A helical minibinder against a THUMP domain-containing protein

Our starting design is a 66-residue minibinder that lays two helices against its target, a THUMP domain-containing protein from Bacillota. Nothing here is measured at the bench: every structure and every effect on binding is a computational prediction.

The target sequence: MSELQLIATSAFGIESVVARELKWLGYGDQQVENGKVTFAGDEEAICRANIWLRTADRVLVKMGEFDALTFDELFEGTKALPWDEWLPEDAEFPVNGKSVDSKLASVPDCQAIVKKAIVEKMKQRYKRQWFEESGPLYRIEVSLLKDRATLAIDTSP

The starting design: GKKHRKKKEEFEKLYKRLEKIFVEEKKKHYGSGGYSFDESKPKKEFKKYFKKFAHIFKYIFKKKKN

Computed backbone of the complex, before any changes:
């Protein structure tokens, strides 16, 4: 049975509390890092985590991660992910980003490159020149840490 | 058509399954032991949440079945 990688984000210093709450929910396969706990789950886990995790800020579905030292690498790595399967044609998908200890330091530029890559991927499926973004909101997160990019979709209420 | 009815039934089953989980988790972690838990509020809350992310839940569910 295939499972998703999920991320529970947290404030610095309380990751262990989030990890303990996840363990209580039955999600012991986890990786604790600064500001986040990554764990495996399915659609039920998304619901449980969003209700139960009182100490987590957001619950995200991890789309992928890859090294990105240049904007071309960020674009191609992002475009390779299956956005066209996860996002409906009418999705509104603003990109929020952060960059820490990375060569790609301009957050606005990273956000723009990720947005462009997602649009290019969506074009492959929906055969449109541009997307109206008139439908449901799917916040996209891009995080660069020590030149490693993580892309995720926010599932928080 | 018959294909549309089957997809509608699968969608309704997914909705009800996730709704049950959402309501039961709300009851389990926020309900008081000595009082009846009012399920109407978490059901309304779940309806809003599911509508927002319905495409994602349907995609995950279909992928899990295959």
């Amino acid at each position: 049975m295939s499972e998703l990688q999920l991320i529970a984000t947290s404030a610095f210093g309380i990751e262990s509390v989030v990890a303990r709450e996840l363990k209580w929910l039955g999600y012991g396969d986890q990786q604790v890092e600064n500001g986040k706990v990554t764990f495996a789950g399915d659609e039920e886990a998304i619901c449980r985590a969003n209700i139960w995790l009182r100490t987590a800020d957001r619950v995200l579905v991890k789309m992928g991660e890859f090294d990105a030292l240049t904007f071309d690498e960020l674009f191609e790595g992002t475009k390779a992910l299956p956005w066209d399967e996860w996002l409906p044609e009418d999705a509104e998908f603003p990109v929020n980003g952060k960059s820490v200890d990375s060569k790609l330091a301009s957050v606005p530029d990273c956000q723009a490159i990720v947005k462009k890559a997602i649009v290019e991927k969506m074009k492959q499926r929906y055969k449109r020149q541009w997307f109206e973004e008139s439908g449901p909101l799917y916040r996209i997160e891009v995080s660069l840490l020590k030149d490693r990019a993580t892309l995720a979709i926010d599932t928080s209420p | 058509g018959k294909k549309h009815r089957k997809k509608k039934e699968e969608f309704e089953k997914l909705y009800k399954r996730l709704e049950k989980i959402f309501v039961e988790e709300k009851k389990k972690h926020y309900g008081s032991g000595g009082y009846s838990f009012d399920e109407s509020k978490p059901k309304k809350e779940f309806k809003k949440y599911f509508k927002k992310f319905a495409h994602i839940f349907k995609y995950i569910f279909k992928k899990k079945k295959n």

The binder's first helix runs along a target helix, where binder residues L18, I21, F22 and E25 cover the target's E43, E44, C47, R48 and I51. The second helix brings Y49 and F53 to the target loop around T155, and I56, Y59 and I60 to the target's W86. Mutations are always in the binder, and each candidate is compared with the template, the best design so far.

We begin with E25D and K64G. E25 rests on the target's R48 and I51 and forms a salt bridge with R48, while K64 touches the target's M1 and pairs with its D42 and E43. The two mutations are predicted to hurt binding badly. No reliable bound arrangement emerges. Aspartate may be too short to reach R48, and glycine tends to destabilize a helix, so either could be responsible.

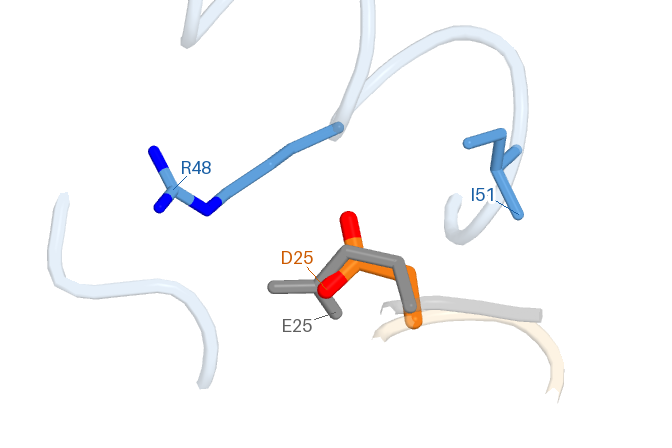
E25D, overlaid on the template's pose near the target's R48 and I51, with the old side chain in gray, the new one in orange and target residues in blue. These views use one predicted model apiece and draw its polar contacts as dashes; the text counts only contacts that most of the models share.

Next come Y49S and I60V. Y49 hydrogen-bonds to the target's N50 and T155 backbone and lies against P157, while I60 contacts the target's L4, E43 and W86. In predicted binding, this candidate falls far short of the template. It has no dependable pose. Serine keeps a hydroxyl but probably cannot reach tyrosine's partners, and valine is less at home in a helix than isoleucine.

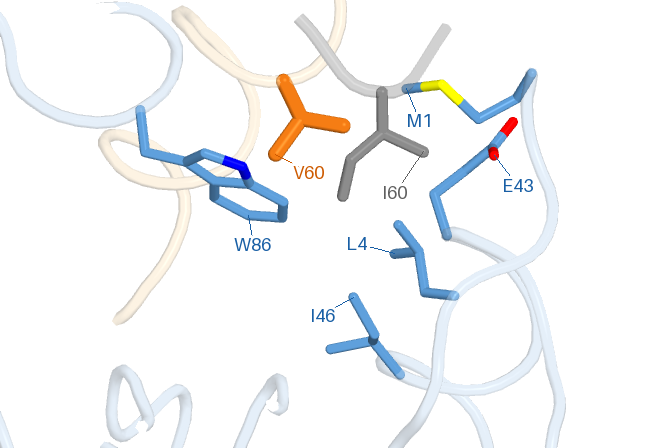
I60V beside the target's L4, E43 and W86.

Now take F46V, Y59R and F61A. Y59 lies on the target's E85 and W86 and hydrogen-bonds to E85, whereas F46 and F61 only graze the target's C47 and E43, respectively. This candidate is expected to bind much less strongly than the template. Its position on the target is uncertain. Removing three aromatic rings at once may disturb the binder's own packing as well as the interface.

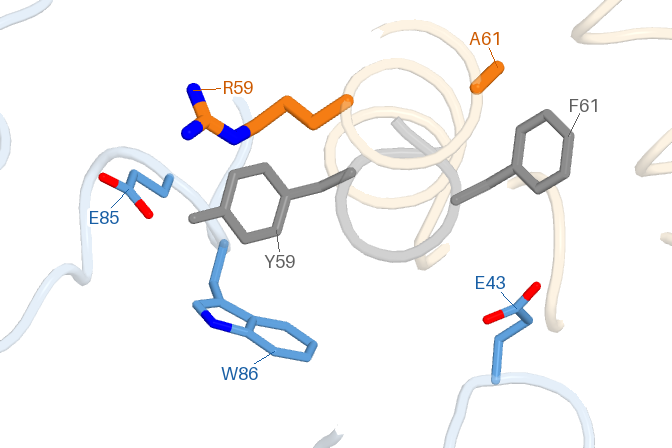
Y59R and F61A, with the target's E43, E85 and W86.

Another candidate combines Y30F, Y49I and K52R. Y30 brushes the target's I51 and R54, Y49 holds its hydrogen bonds to the target's N50 and T155, and K52 sits near a like charge, the target's R139. With these in the template, modelled binding is greatly weakened. No convincing complex forms. Isoleucine cannot make tyrosine's side-chain hydrogen bonds and arginine retains the positive charge, though we cannot apportion the blame.

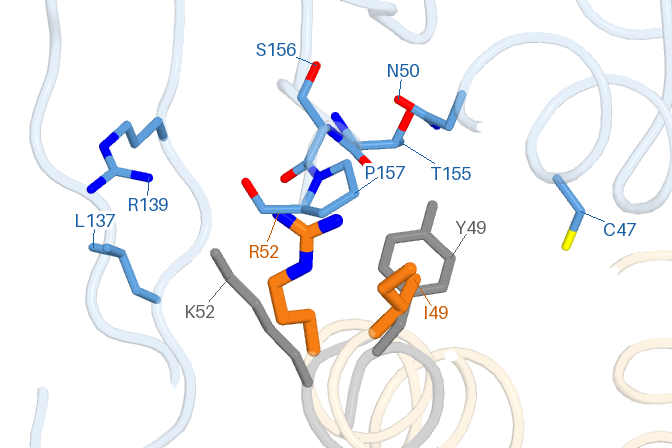
Y49I and K52R, overlaid on the template's pose near the target's N50, R139, T155 and P157.

We turn to F22W and I60A. F22 leans on the target's I51, and I60 sits against the target's L4, E43 and W86. The prediction, in short, is better binding. W22 spans the target's C47 as well as I51. A60 keeps only the contact with L4, while the binder's F61 settles onto the target's E43. Plausibly the larger ring covers more nonpolar surface and alanine lets the second helix seat differently. Both mutations are carried forward into a new template.

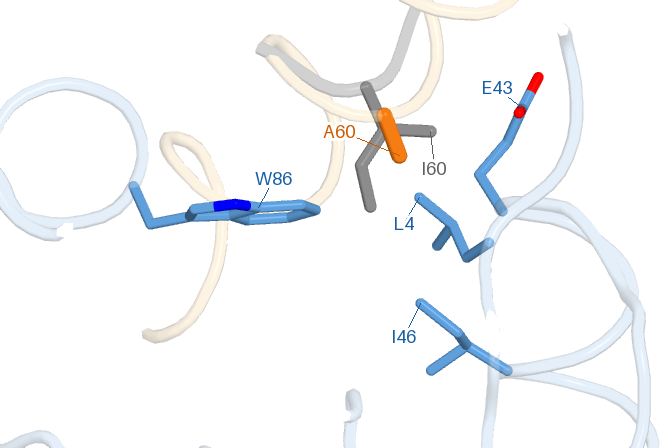
I60A among the target's L4, E43, I46 and W86.

Consider E25D with K51L and F57Y. In this template, E25 has added a hydrogen bond to the target's W52 to its contacts with R48 and I51. K51 has no lasting target contact, and F57 lies on the target's E43, I46 and C47. Together the mutations yield a far looser binder in the model. It finds no settled pose. Tyrosine may push a hydroxyl into a snug site, and this second setback involving E25D suggests, without proving it, that glutamate's length matters.

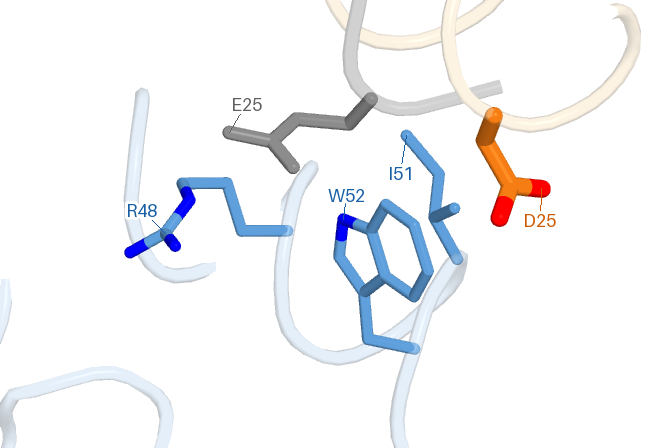
E25D next to the target's R48, I51 and W52.

Then we have F11E and K64S. F11 makes no consistent contact with the target, while K64 forms salt bridges with the target's D42 and E43. This pair is predicted to help binding. S64 hydrogen-bonds to E43, and E11 stays clear of the target. The binder's A60 and K63 gain contacts with the target's W86 and L4, respectively, while its L14 and F57 ease off E43 and its E25 off W52. A short polar group may suit this spot, but E11 could also act indirectly by offsetting the binder's large positive charge. Both join the template.

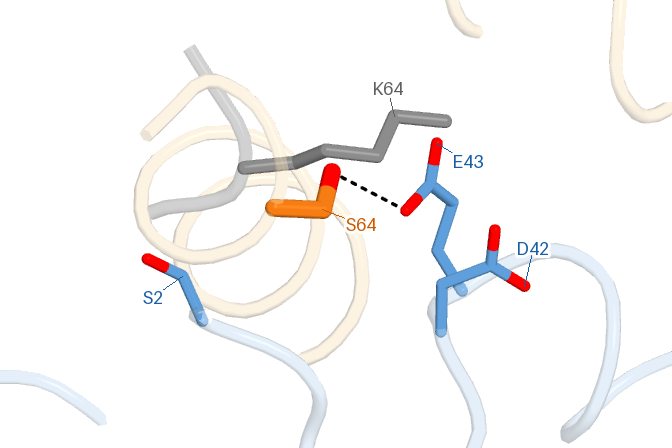
K64S with the target's S2, D42 and E43.

Now for Y49F and F53N. Y49 still bonds to the target's N50 and T155, and F53 rests on the target's Y138 and T155. This candidate's computed binding trails the template's. F49 touches the target's I46, C47, N50 and P157, but without a hydroxyl it loses the hydrogen bonds. N53 bonds to the T155 backbone but leaves Y138. The new contacts apparently do not repay what is given up.

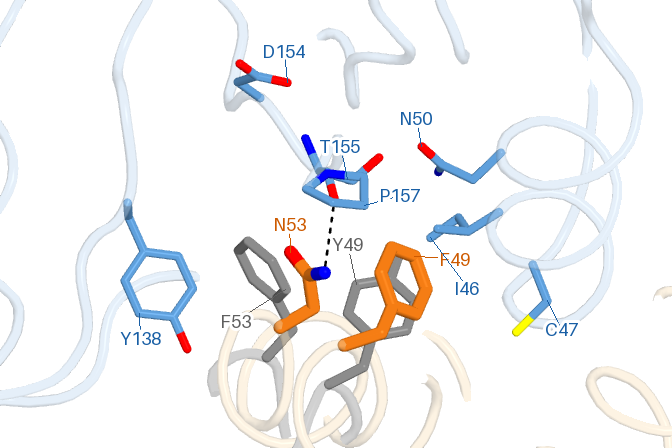
Y49F and F53N, with the target's N50, Y138, T155 and P157.

Next are I21L and Y59F. I21 lies across the target's E44 and R48, and Y59 across the target's E85 and W86. The candidate is expected to bind about as strongly as the template. Both new side chains keep the same partners, which suggests that these positions accept close substitutes and that the hydroxyl at 59 is dispensable. The template stays as it is.

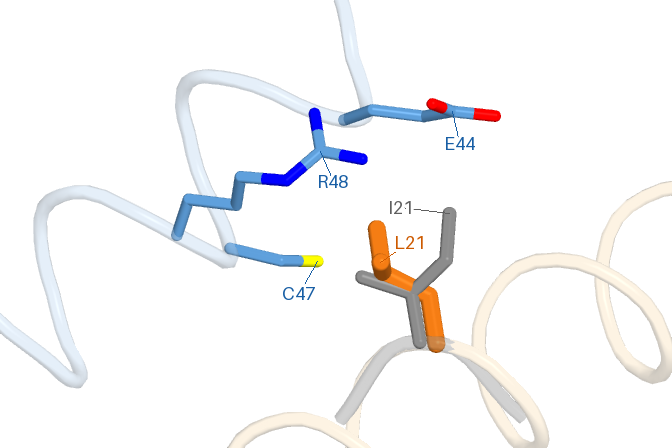
I21L beside the target's E44, C47 and R48.

Take L18K, I21T and K63V. L18 nestles against the target's E43, E44 and C47, I21 against its E44 and R48, and K63 against its L4. When these are introduced, predicted binding drops sharply. The binder can no longer be placed reliably. Lysine might look attractive beside two glutamates, but leucine is packing there, and a charged group may be costly to bury. Threonine and valine are also comparatively poor helix formers.

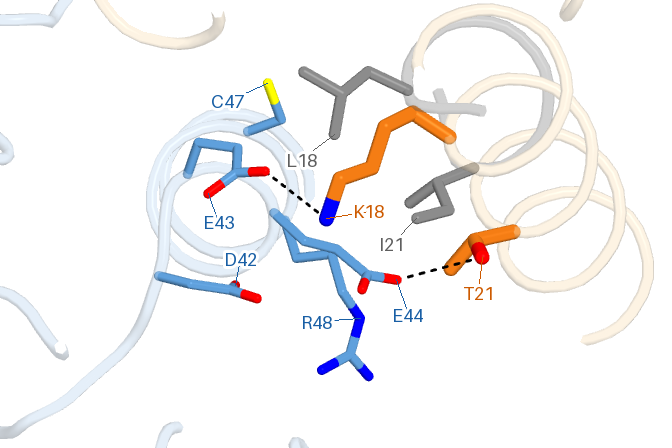
L18K and I21T, facing the target's E43, E44, C47 and R48.

We move to L14M and F57L. L14 only skims the target's E43, while F57 covers the target's I46 and C47. The short version is likely worse binding. M14 makes no stable target contact, and L57 touches E43 and I46 but lets go of C47. The smaller side chain may fill this patch less well, despite some contacts gained elsewhere.

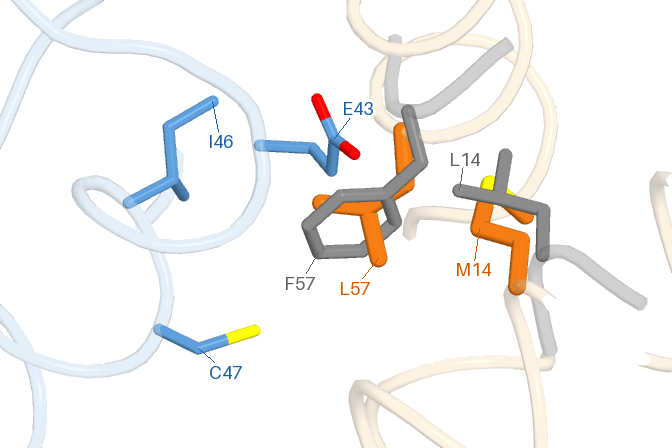
F57L and L14M, with the target's E43, I46 and C47.

Here are K52L and K63A. K52 now makes a backbone hydrogen bond with the target's Y138, and K63 lies along the target's L4. Applied to the template, they give a much looser predicted binder. L52 meets the target's P136 and the bond to Y138 is gone, while A63 scarcely reaches the target's S2 and L4. Those losses may contribute, but they do not readily explain so large a drop.

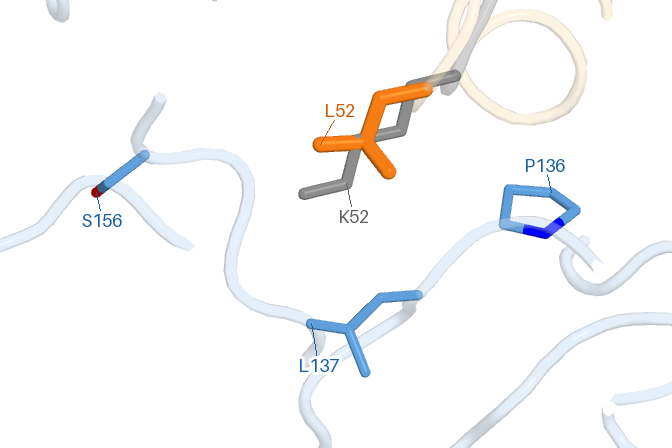
K52L near the target's P136, L137 and S156.

Another pairing is W22Y and N66Q. W22 spans the target's C47 and I51, and N66, at the binder's tip, just brushes the target's S2. In the model, the pair hurts binding. Y22 keeps I51 but loses C47, while Q66 remains as peripheral as its predecessor. Since phenylalanine also reached only I51, tryptophan's broader ring is the likely advantage.

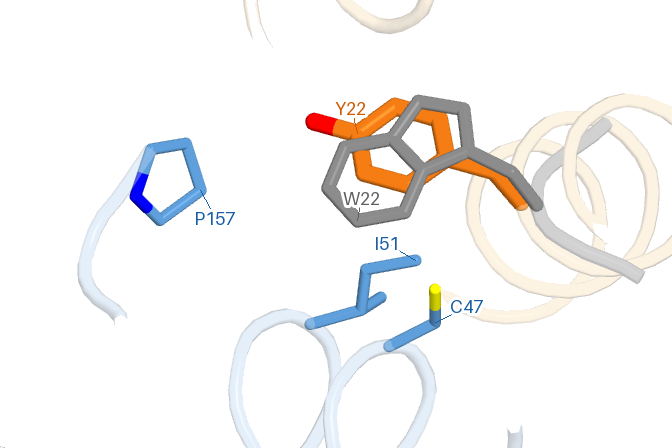
W22Y with the target's C47, I51 and P157.

Consider I21Y, Y49L and Y59K. I21 contacts the target's E44 and R48, Y49 its N50, T155 and P157, and Y59 its E85 and W86. This candidate's predicted binding lags far behind the template's. Y21 adds the target's C47 and K59 forms a salt bridge with E85, but L49 retains only P157, and several contacts elsewhere slip. The lost hydrogen bonds at 49 are a reasonable suspect, and a new salt bridge is evidently no guarantee.

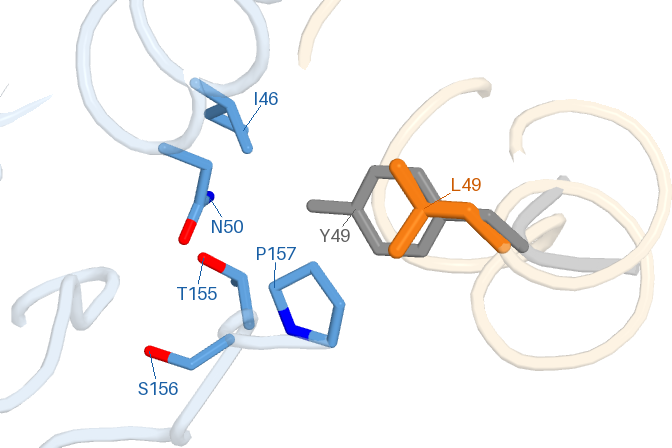
Y49L beside the target's N50, T155 and P157.

Now we try Y49K and S64V. Y49 links the target's N50 and T155, and S64 hydrogen-bonds to the target's E43. The candidate is computed to bind far less strongly than the template. No trustworthy pose appears. Flexible lysine is probably a poor stand-in for a rigid ring tipped with a hydroxyl, and valine cannot reproduce serine's side-chain hydrogen bond.

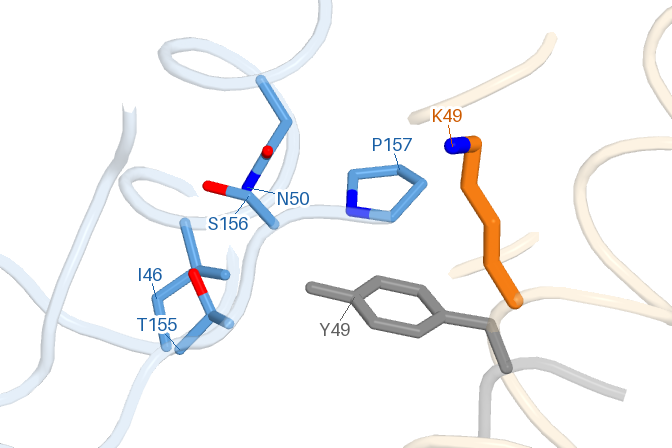
Y49K among the target's I46, N50, T155 and P157.

We come to H29S, Y59Q and F61M. H29 touches the target's I51 and W52, Y59 its E85 and W86, and F61 its E43. With these in the template, predicted binding improves. S29 keeps W52, M61 keeps E43, and Q59 hydrogen-bonds to E85 while still lying against W86. The binder's S64 also moves against the target's D42, though H55 and A60 lose touch with the target's L87 and L4. Glutamine may offer a useful mix of packing and neutral hydrogen bonding, but its share cannot be separated from the others. All three are carried forward.

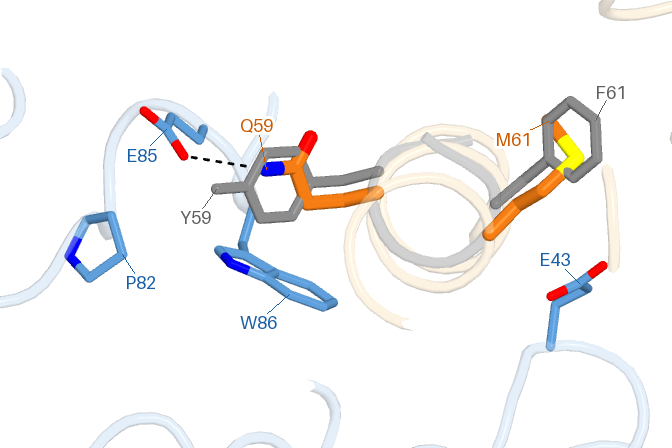
Y59Q and F61M, with the target's E43, E85 and W86.

That gives us the best design overall, carrying F11E, F22W, H29S, Y59Q, I60A, F61M and K64S. It is predicted to bind far better than the starting design, with a confidently modelled interface.

Its sequence: GKKHRKKKEEEEKLYKRLEKIWVEEKKKSYGSGGYSFDESKPKKEFKKYFKKFAHIFKQAMKKSKN

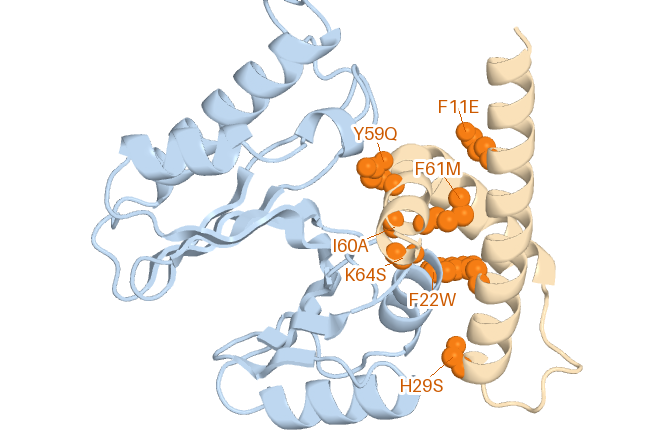
The final complex, with the target in pale blue, the binder in pale orange and side chains that differ from the start as orange spheres.

So what does this target want? Because the mutations came in groups, each preference is an inference. On the binder's first helix, the predictions favor leucine at 18, isoleucine or leucine at 21 and tryptophan at 22, covering the target helix around C47 and I51, with glutamate at 25 reaching the target's R48 and W52. On the second, they favor tyrosine at 49, bonding to the target's N50 and T155, phenylalanines at 53 and 57, and lysines at 52 and 63. Toward its end they favor a neutral side chain such as glutamine at 59, alanine at 60, and serine at 64 against the target's E43.

The predictions argue against replacing the binder's Y49, shortening its E25, or trimming the rings at 22, 53 and 57. They also caution against adding positive charge at 18 or 59 merely because target glutamates are nearby: what appears to count on this surface is close packing and hydrogen-bonding groups with the right reach.